The target was the protein with UniProt accession Q56419.

Target sequence: MEGRTLEEVQEEVFKRHGVLVPKKELEDLAKALEEAGLLLTEKVEARLKEEEEKLKRERPMRLAGLSYPEGEREARAFLEAFRASYPGEGEEARVLLMPHLEPSRVPEVYGAALAALEKTPPPERIYLVGVAHRPLKEKAAALPVPFQTPFGPALPDLPALQALDALLPFELFNTPLAFREEHSLELPLFFLKGRFPEARVLPLLVARRSPELGEALKVVLRDFPGLLVLAVDLSHVGPRFGDTPLTRTLAEEARRRDLGFLERLAEGEPEAALAFLGANPTRIDGVEVVASLLPLLRERKGKVLAHRLDLEAPTLSAVGAGTLVL

Starting minibinder sequence: SMEEKIRELAEKLAKLAQELAELAAQGEDPEELEKKMEEFIRVVLELYELTKEMNNPEAEYWLEMTIELVWEFLDAFREGNVEDAVELLMYIAEAAAFLAEALS

Here is the predicted structure of the unmutated complex.
């Protein structure tokens, strides 16, 4: 940035990475911030404190009417339509890897998860592990409150959550606001609650690799058996993720990378799956979750049921999604 | 070193995001706000150029989160959602601080 103007830097980044941040949008942003400048930070902070207090009691739906229907009857029809988009049969899952990408973008991948759930005995509880899209104070977090769904509240498994918290070297209940808009829990939960309406839930987020979480969960799962769900997306490629524009070659590499990762997990070799990613350029959403949960994935063999690399043409970017049963 | 440069830029980005939120809240110095916005974007774009040089999984995670938050911030702005834009600046500042810490 050796004394170059903003316009010159933007043009160079656009040429190299296909990312366009138009000067007018930057100017409009600056103007909007100026026009809103009366105590706006204090107003935002006050709103966040109020929402944090509400999140200590329950987590409301944020995506109803946007990603899935708000009404229960329509929501059940939605589930059945997604199941129908996957013509295959599932297999029983003790561990399920499923996406958290917008469901309408990858309907057969969610359909494959539903197919697996059909073969899975109703669990007493579900360990739902998503990816934090907001900073956490610690490497991982949980929110021990009901999560609202069109199928009724998904109740927390408080005894299992308290046992997990007691085994960790940090406070597990550390960042309620990170759950407020977290779609990596809400979107999978819709499907899980629809199929297992009586299961309690442990809603967990991983920000950074936490071997401590995996060791603690191994202990907790012995006393509190349940279904482990890794709610993760796969490859993230293209300018939206700090990469060059998607090409056919890059898309083929991303698909190969996703499938190579999933196949190694399916062989019960999670360390080999991580090493495979280290030998290949990658931005995979689920890496921190898998790296945290190694003790729960070792020697557990299974099957890849579905995969799609979802293309986002306006941004020349893509996100991979897959369904894996172990 | 490259990691030291990325750490310094991340620390700078965290400060700029926090200052932008504060300046927007005060509304008293529109010329300073514009200057800080230009500097903020410049630092974001320089971090973009350096993304491929990282070999630190924790720092890579925080950088990816920072980039995603910047896109959400721009989307909130395009939709006229100034309160959300300010909130996202606060998250960007936090993510960039963790990036800098991961590189220390």
């Amino acid at each position: 940035m050796e004394g170059r103007t903003l316009e010159e830097v933007q043009e160079e980044v656009f040429k190299r990475h296909g990312v366009l941040v138009p000067k007018k949008e930057l100017e409009d942003l600056a103007k909007a911030l100026e026009e809103a400048g009366l105590l706006l930070t204090e107003k935002v902070e006050a709103r966040l404190k109020e929402e944090e207090e509400k999140l200590k009691r329950e987590r409301p739906m944020r995506l109803a009417g946007l990603s899935y229907p708000e009404g229960e009857r329509e929501a059940r029809a939605f589930l059945e339509a997604f199941r129908a988009s996957y013509p295959g049969e599932g297999e029983e899952a003790r561990v399920l890897l499923m996406p958290h990408l917008e469901p309408s973008r990858v309907p057969e991948v969610y359909g494959a998860a539903l197919a697996a759930l059909e073969k899975t005995p109703p669990p007493e509880r579900i360990y739902l592990v998503g990816v934090a899209h907001r900073p956490l104070k610690e490497k991982a977090a949980a929110l021990p409150v009901p999560f609202q769904t069109p199928f009724g509240p998904a109740l927390p498994d408080l005894p299992a959550l308290q046992a997990l918290d007691a085994l960790l070297p940090f406070e597990l209940f550390n960042t309620p606001l990170a759950f407020r808009e977290e779609h990596s829990l809400e979107l999978p939960l819709f499907f899980l609650k629809g199929r297992f309406p009586e299961a309690r839930v442990l809603p967990l987020l991983v920000a950074r690799r936490s071997p401590e979480l995996g060791e603690a969960l191994k202990v907790v799962l012995r006393d509190f058996p349940g279904l482990l769900v890794l709610a993760v997306d796969l490859s993230h490629v293209g300018p939206r993720f700090g990469d060059t524009p998607l090409t056919r070659t890059l898309a083929e590499e991303a698909r190969r990378r996703d499938l190579g990762f999933l196949e190694r997990l399916a062989e019960g070799e999670p360390e080999a799956a991580l090493a495979f990613l280290g030998a290949n350029p990658t931005r995979i959403d689920g890496v921190e979750v898998v790296a945290s949960l190694l003790p729960l994935l070792r020697e557990r063999k299974g099957k890849v049921l579905a995969h799609r690399l979802d293309l986002e043409a306006p941004t020349l970017s893509a996100v991979g999604a897959g369904t894996l049963v172990l | 070193s490259m990691e030291e440069k990325i750490r310094e830029l991340a620390e700078k980005l965290a400060k700029l995001a926090q200052e932008l939120a504060e300046l927007a809240a005060q509304g008293e110095d529109p010329e300073e706000l514009e200057k800080k916005m230009e500097e903020f974007i410049r630092v974001v774009l320089e971090l973009y150029e350096l993304t491929k040089e990282m070999n630190n999984p924790e720092a890579e995670y925080w950088l990816e989160m920072t980039i995603e938050l910047v896109w959400e911030f721009l989307d909130a702005f395009r939709e006229g959602n100034v309160e959300d834009a300010v909130e996202l600046l606060m998250y960007i500042a936090e993510a960039a601080a963790f990036l800098a810490e991961a590189l220390s």

Every structure and every change in binding described here was predicted by computation, and none was measured.

The first design changed phenylalanine 73 to methionine in binder helix 3 and came out level with the start in the prediction. The ring had only grazed target Leu29, whereas methionine settled against it. Elsewhere, binder Ala21, Tyr61 and Trp71 lost hydrogen bonds to the target, which may have offset the closer fit. The starting sequence remained the template, the best design so far and the basis for the next.

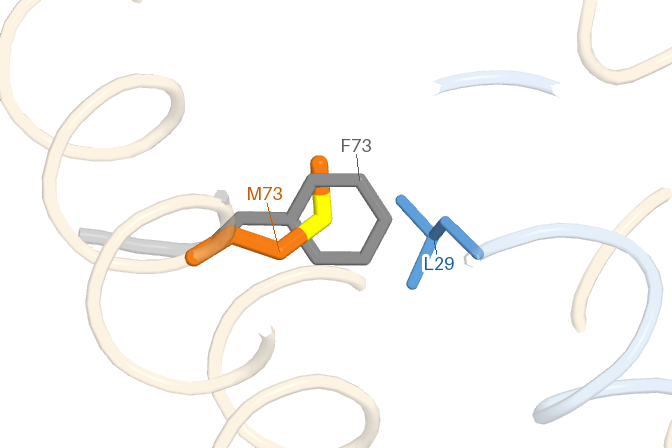
Phenylalanine 73 to methionine beside target Leu29, with the old side chain in gray, the new one in orange and the target in blue. Only one of the repeated predictions is pictured each time, with dashes for its possible hydrogen bonds; the text counts only contacts that most of the models share.

Changing methionine 54, leucine 88 and alanine 97 all to glutamate was predicted to be harmful, and the mutations were dropped. Positions 54 and 97 had no lasting contact before or after. In helix 4, Glu88 formed a salt bridge with target Arg134, which leucine had only brushed, but binder Glu72 lost its own bridge to that arginine. The new pair may simply have replaced an existing one, though the loss could not be assigned to any single mutation.

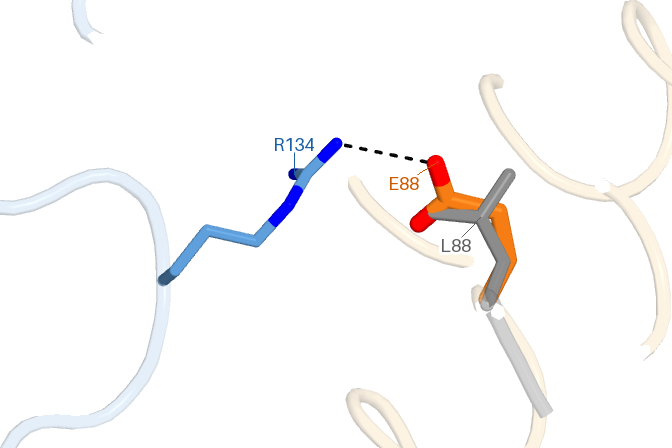
Leucine 88 to glutamate beside target Arg134.

Methionine 54 to lysine with asparagine 55 to aspartate left predicted affinity about the same, so the template stood. Neither loop position engaged the target in either form. The binder shifted its pose, and the backbone hydrogen bond to target Thr41 passed from binder Ala21 to Ala24, apparently at little net cost.

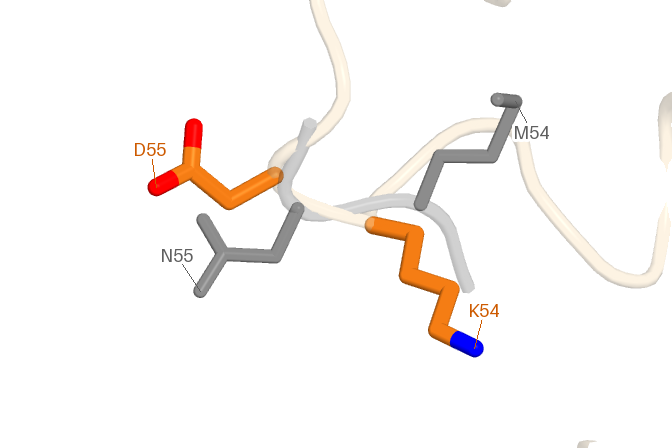
Methionine 54 to lysine and asparagine 55 to aspartate, with the old binder overlaid on the new pose and no target residue near enough to draw.

The next design combined alanine 21 to serine, glutamate 53 to arginine and glutamate 60 to aspartate, and it came out far ahead in the prediction. Loop residue Glu53 had lacked a partner, but the long arginine side chain donated a hydrogen bond to the backbone of target Asn280. Ser21 kept the backbone bond to target Thr41, and position 60 stayed out of contact. In helix 2, binder Glu38 gained a salt bridge with target Lys23, and binder Arg42 met target Leu6. Arg53 was a plausible contributor, but it was never tested alone. All three mutations entered the template.

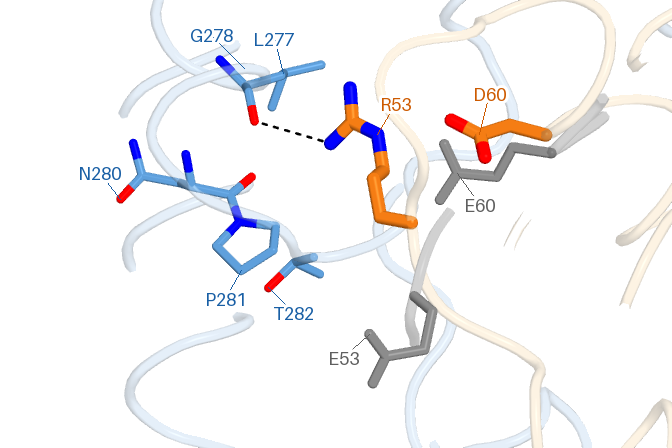
Glutamate 53 to arginine and glutamate 60 to aspartate, with the old binder overlaid on the new pose and target Asn280, Pro281 and their neighbors drawn.

Serine 104 to aspartate, at the binder's C terminus, was predicted to be probably harmful and was not kept. Neither residue held on to the target, so local contacts offered no explanation. Farther off, binder Glu34 left target Ala30 and exchanged one acidic neighbor, target Glu27, for another, target Glu34.

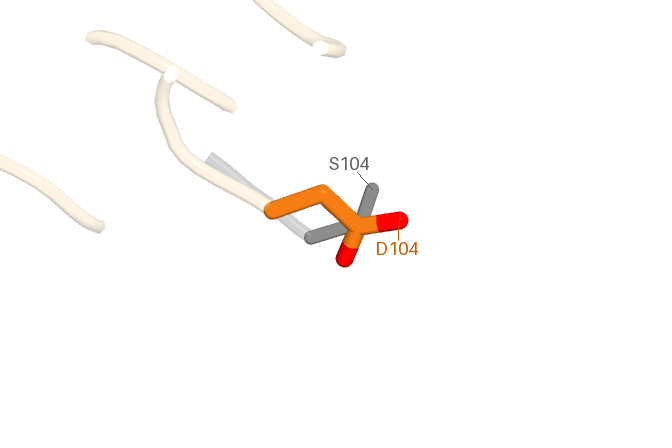
Serine 104 to aspartate, with no target residue near enough to draw.

Alanine 25 to glycine together with methionine 37 to leucine was expected to enhance affinity slightly. In helix 1, Ala25 had only skimmed target Leu38, while the glycine backbone made hydrogen bonds with target Leu39 and Thr41, perhaps because losing the methyl group allowed a closer approach. In helix 2, Met37 had rested on target Leu29, and leucine reached Leu26 and Ala30 as well. A branched hydrocarbon seemed well suited to this nonpolar helical face. Either change could have supplied the gain, and both were carried forward.

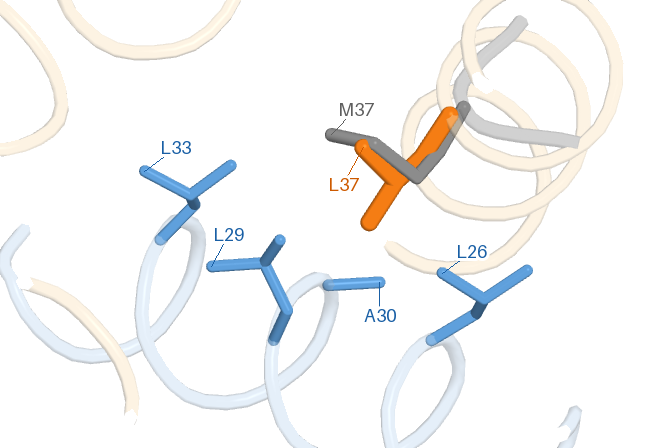
Methionine 37 to leucine among target Leu26, Leu29, Ala30 and Leu33.

A design with leucine 33 to isoleucine, glutamate 34 to lysine and serine 104 to aspartate fell slightly behind in the prediction and was set aside. Binder Ile33 lay against target Glu34, as leucine had. Binder Lys34 kept the contact with target Ala30 and removed the like-charge pairing with target Glu27, but formed no salt bridge. Meanwhile, binder Glu38 and Glu58 lost their bridges to target Lys23 and Arg208, respectively. Asp104 again had no partner, although its earlier result made it a suspect.

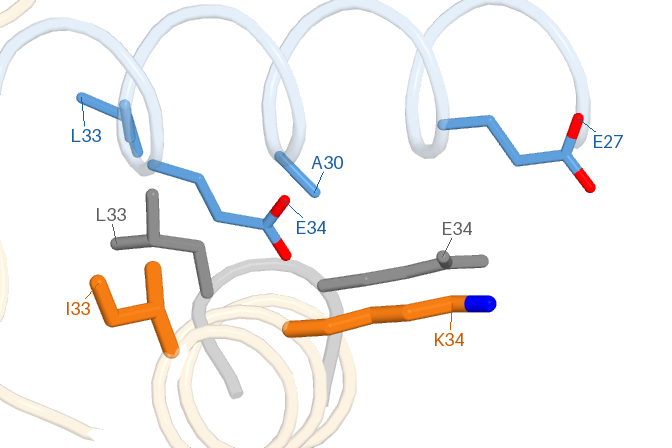
Glutamate 34 to lysine and leucine 33 to isoleucine, with target Glu27, Ala30, Leu33 and Glu34.

Threonine 51 to aspartate and lysine 52 to arginine were together predicted to be harmless, with no gain to change the template. In this loop, Asp51 sat against target Gly242 just as threonine had. Lys52 had been free, whereas arginine came close to the similarly charged target Arg16. Binder Arg53 gained a hydrogen bond to the backbone of target Ala279, and binder Trp71 lost one to that of target Arg240, so the effects may have cancelled.

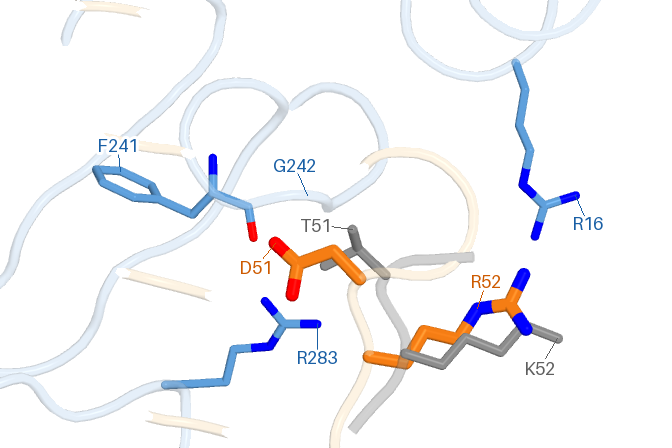
Threonine 51 to aspartate and lysine 52 to arginine, with target Arg16, Phe241, Gly242 and Arg283.

Combining glutamine 26 to glutamate, glutamate 34 to lysine and lysine 52 to arginine made no clear difference to predicted binding, and none was retained. Position 26 still only brushed target Leu38, and Arg52 found no partner this time. Lys34 again stayed on target Ala30 and lost touch with target Glu27, and again the bridge from binder Glu38 to target Lys23 disappeared. Relieving one repulsion may have come at the price of a neighboring attraction.

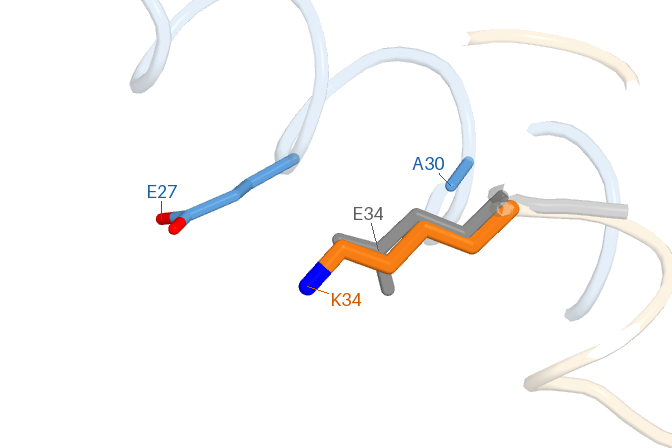
Glutamate 34 to lysine beside target Glu27 and Ala30.

Tyrosine 61 to arginine, in helix 3, was neutral in the prediction and was not adopted. The ring had lain against target Ala207 and Arg208, while the new side chain instead hydrogen-bonded to the backbone of target Ala132. Binder Glu58 also lost its salt bridge with target Arg208. Overall, it looked like a roughly even exchange of contacts.

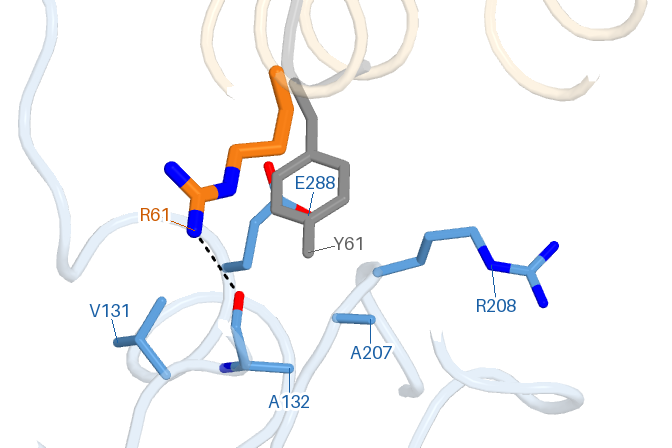
Tyrosine 61 to arginine among target Val131, Ala132, Ala207, Arg208 and Glu288.

Threonine 51 to aspartate, now paired with phenylalanine 98 to arginine, was predicted to be helpful, and this design became the template. The contacts did not explain it well. Position 51 moved from target Gly242 to the fringe of target Arg16, where a negative charge could offer some attraction. In helix 4, Phe98 had been out of contact, and arginine approached target Arg208, ordinarily an unfavorable pairing. Binder Leu9 and Pro57 also picked up target Met1 and Arg209, respectively. Since Asp51 had earlier been part of a neutral pair and Arg98 was never tried alone, the credit remained unresolved.

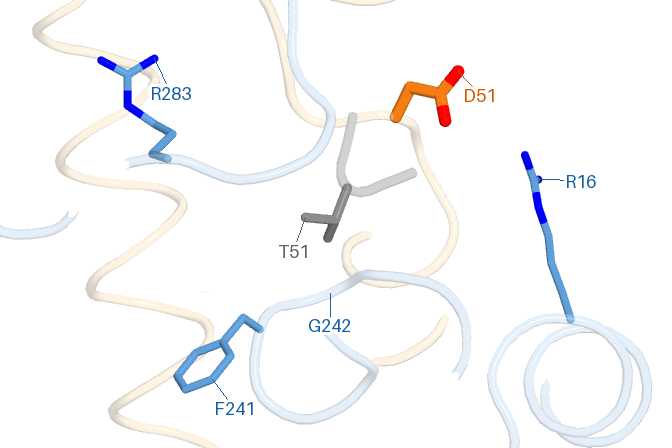
Threonine 51 to aspartate, with target Arg16, Phe241, Gly242 and Arg283.

With proline 57 to glutamate and arginine 78 to tyrosine, expected affinity hardly moved, and the template was unchanged. At one end of helix 3, Glu57 turned proline's contact with target Arg209 into a salt bridge. At the other, Tyr78 gave up arginine's bridge to target Glu25 but leaned on that residue and hydrogen-bonded to it. Both sites thus had a polar partner, and gain and loss may have balanced.

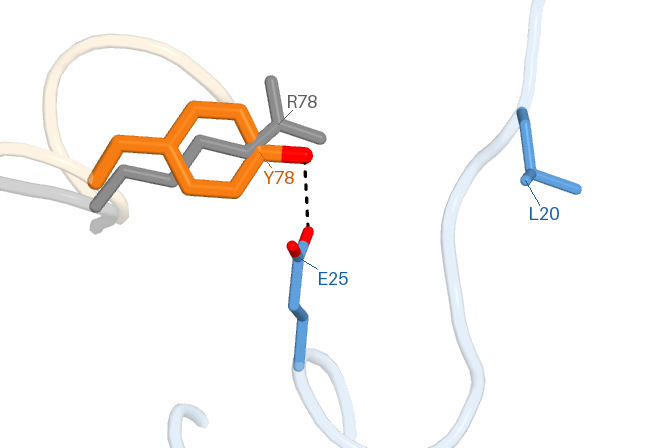
Arginine 78 to tyrosine beside target Leu20 and Glu25.

Leucine 33 to isoleucine with glutamate 64 to glutamine came out slightly ahead in the prediction. Binder Ile33 kept leucine's contacts with target Ala30 and Glu34 and added target Leu33, extending the nonpolar seam along helix 2. In helix 3, Gln64 settled against target Arg283, which glutamate had scarcely reached despite its opposite charge. Binder Lys52 also gained a hydrogen bond to the backbone of target Gly242. Ile33 had earlier appeared in a design that slipped slightly, so its own contribution was uncertain. Both mutations joined the template.

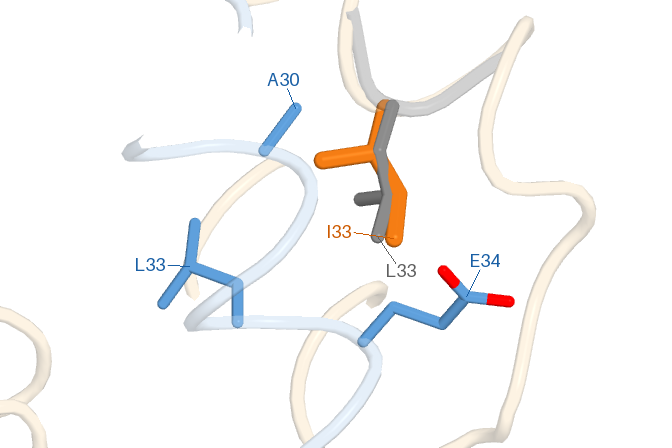
Leucine 33 to isoleucine beside target Ala30, Leu33 and Glu34.

Tyrosine 61 to valine was predicted to be harmless but no better, so tyrosine stayed. The smaller side chain kept contact with target Arg208 and exchanged target Ala207 for Glu288. Taken with the arginine result, this suggested that the position did not depend on an aromatic ring.

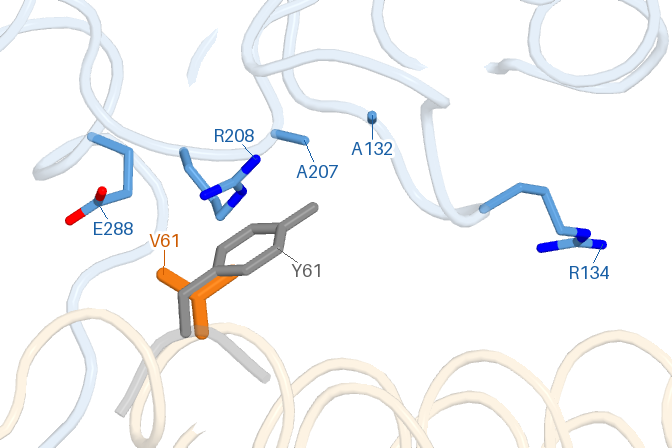
Tyrosine 61 to valine among target Ala132, Arg134, Ala207, Arg208 and Glu288.

Changing glutamate 38 to leucine, glutamate 46 to serine and arginine 78 to asparagine was expected to reduce affinity, and the design was discarded. Leu38 found target Leu26 but gave up target Leu6 and the salt bridge with target Lys23, which lost binder Glu34 as a partner too. Ser46 hardly reached target Val9, where glutamate had rested, and the short, neutral Asn78 could not maintain the bridge to target Glu25. Lost charge pairing was a likely cause, although the three effects could not be separated.

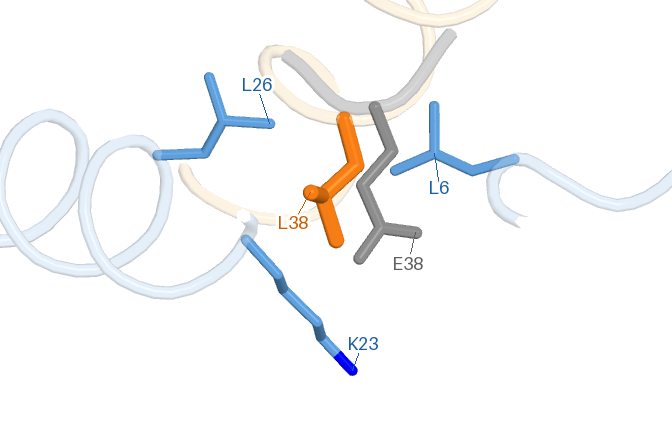
Glutamate 38 to leucine among target Leu6, Lys23 and Leu26.

The best design overall was therefore the template that had gained Ile33 and Gln64, on top of Ser21, Gly25, Leu37, Asp51, Arg53, Asp60 and Arg98. It came out far ahead of the start in the prediction, with a confidently modelled interface.

Final sequence: SMEEKIRELAEKLAKLAQELSELAGQGEDPEEIEKKLEEFIRVVLELYELDKRMNNPEADYWLQMTIELVWEFLDAFREGNVEDAVELLMYIAEAAARLAEALS

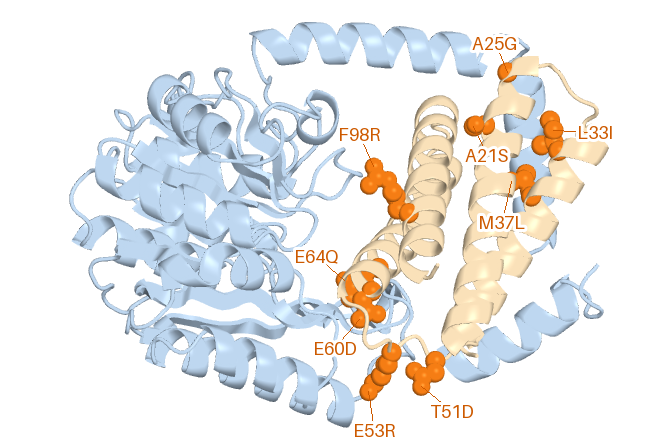
The final complex, with the target in pale blue, the binder in pale orange and the side chains that differ from the start as orange spheres.

The predictions favored a binder that covered the target's helices with nonpolar side chains. Aliphatic residues at binder positions 33, 37, 41 and 45 covered target Leu6, Val9, Val13, Leu26, Leu29, Ala30 and Leu33, while binder Val86 and Met90 lay around target Val44. Large side chains met the target's loops, with binder Tyr48 and Trp71 near target Val19 and Pro239, and binder Trp62, Met65 and Tyr91 around target Pro135. Of these positions only 33 and 37 were varied, so the case for the others rested on modelled contacts.

Around that surface, the favored design paired opposite charges: binder Glu38 with target Lys23, binder Glu58 with target Arg208, binder Glu72 with target Arg134, binder Arg78 with target Glu25, and the acids at binder positions 83, 84 and 87 with target Arg47. It also made backbone hydrogen bonds from small residues at 21 and 25 to target Thr41, and the largest predicted gain came with Ser21, Arg53 and Asp60 together. Positions 61 and 73 tolerated the replacements tried. The predictions argued against removing several charged contacts at once, against a set of added glutamates that included a rival for target Arg134, and probably against aspartate at the C terminus.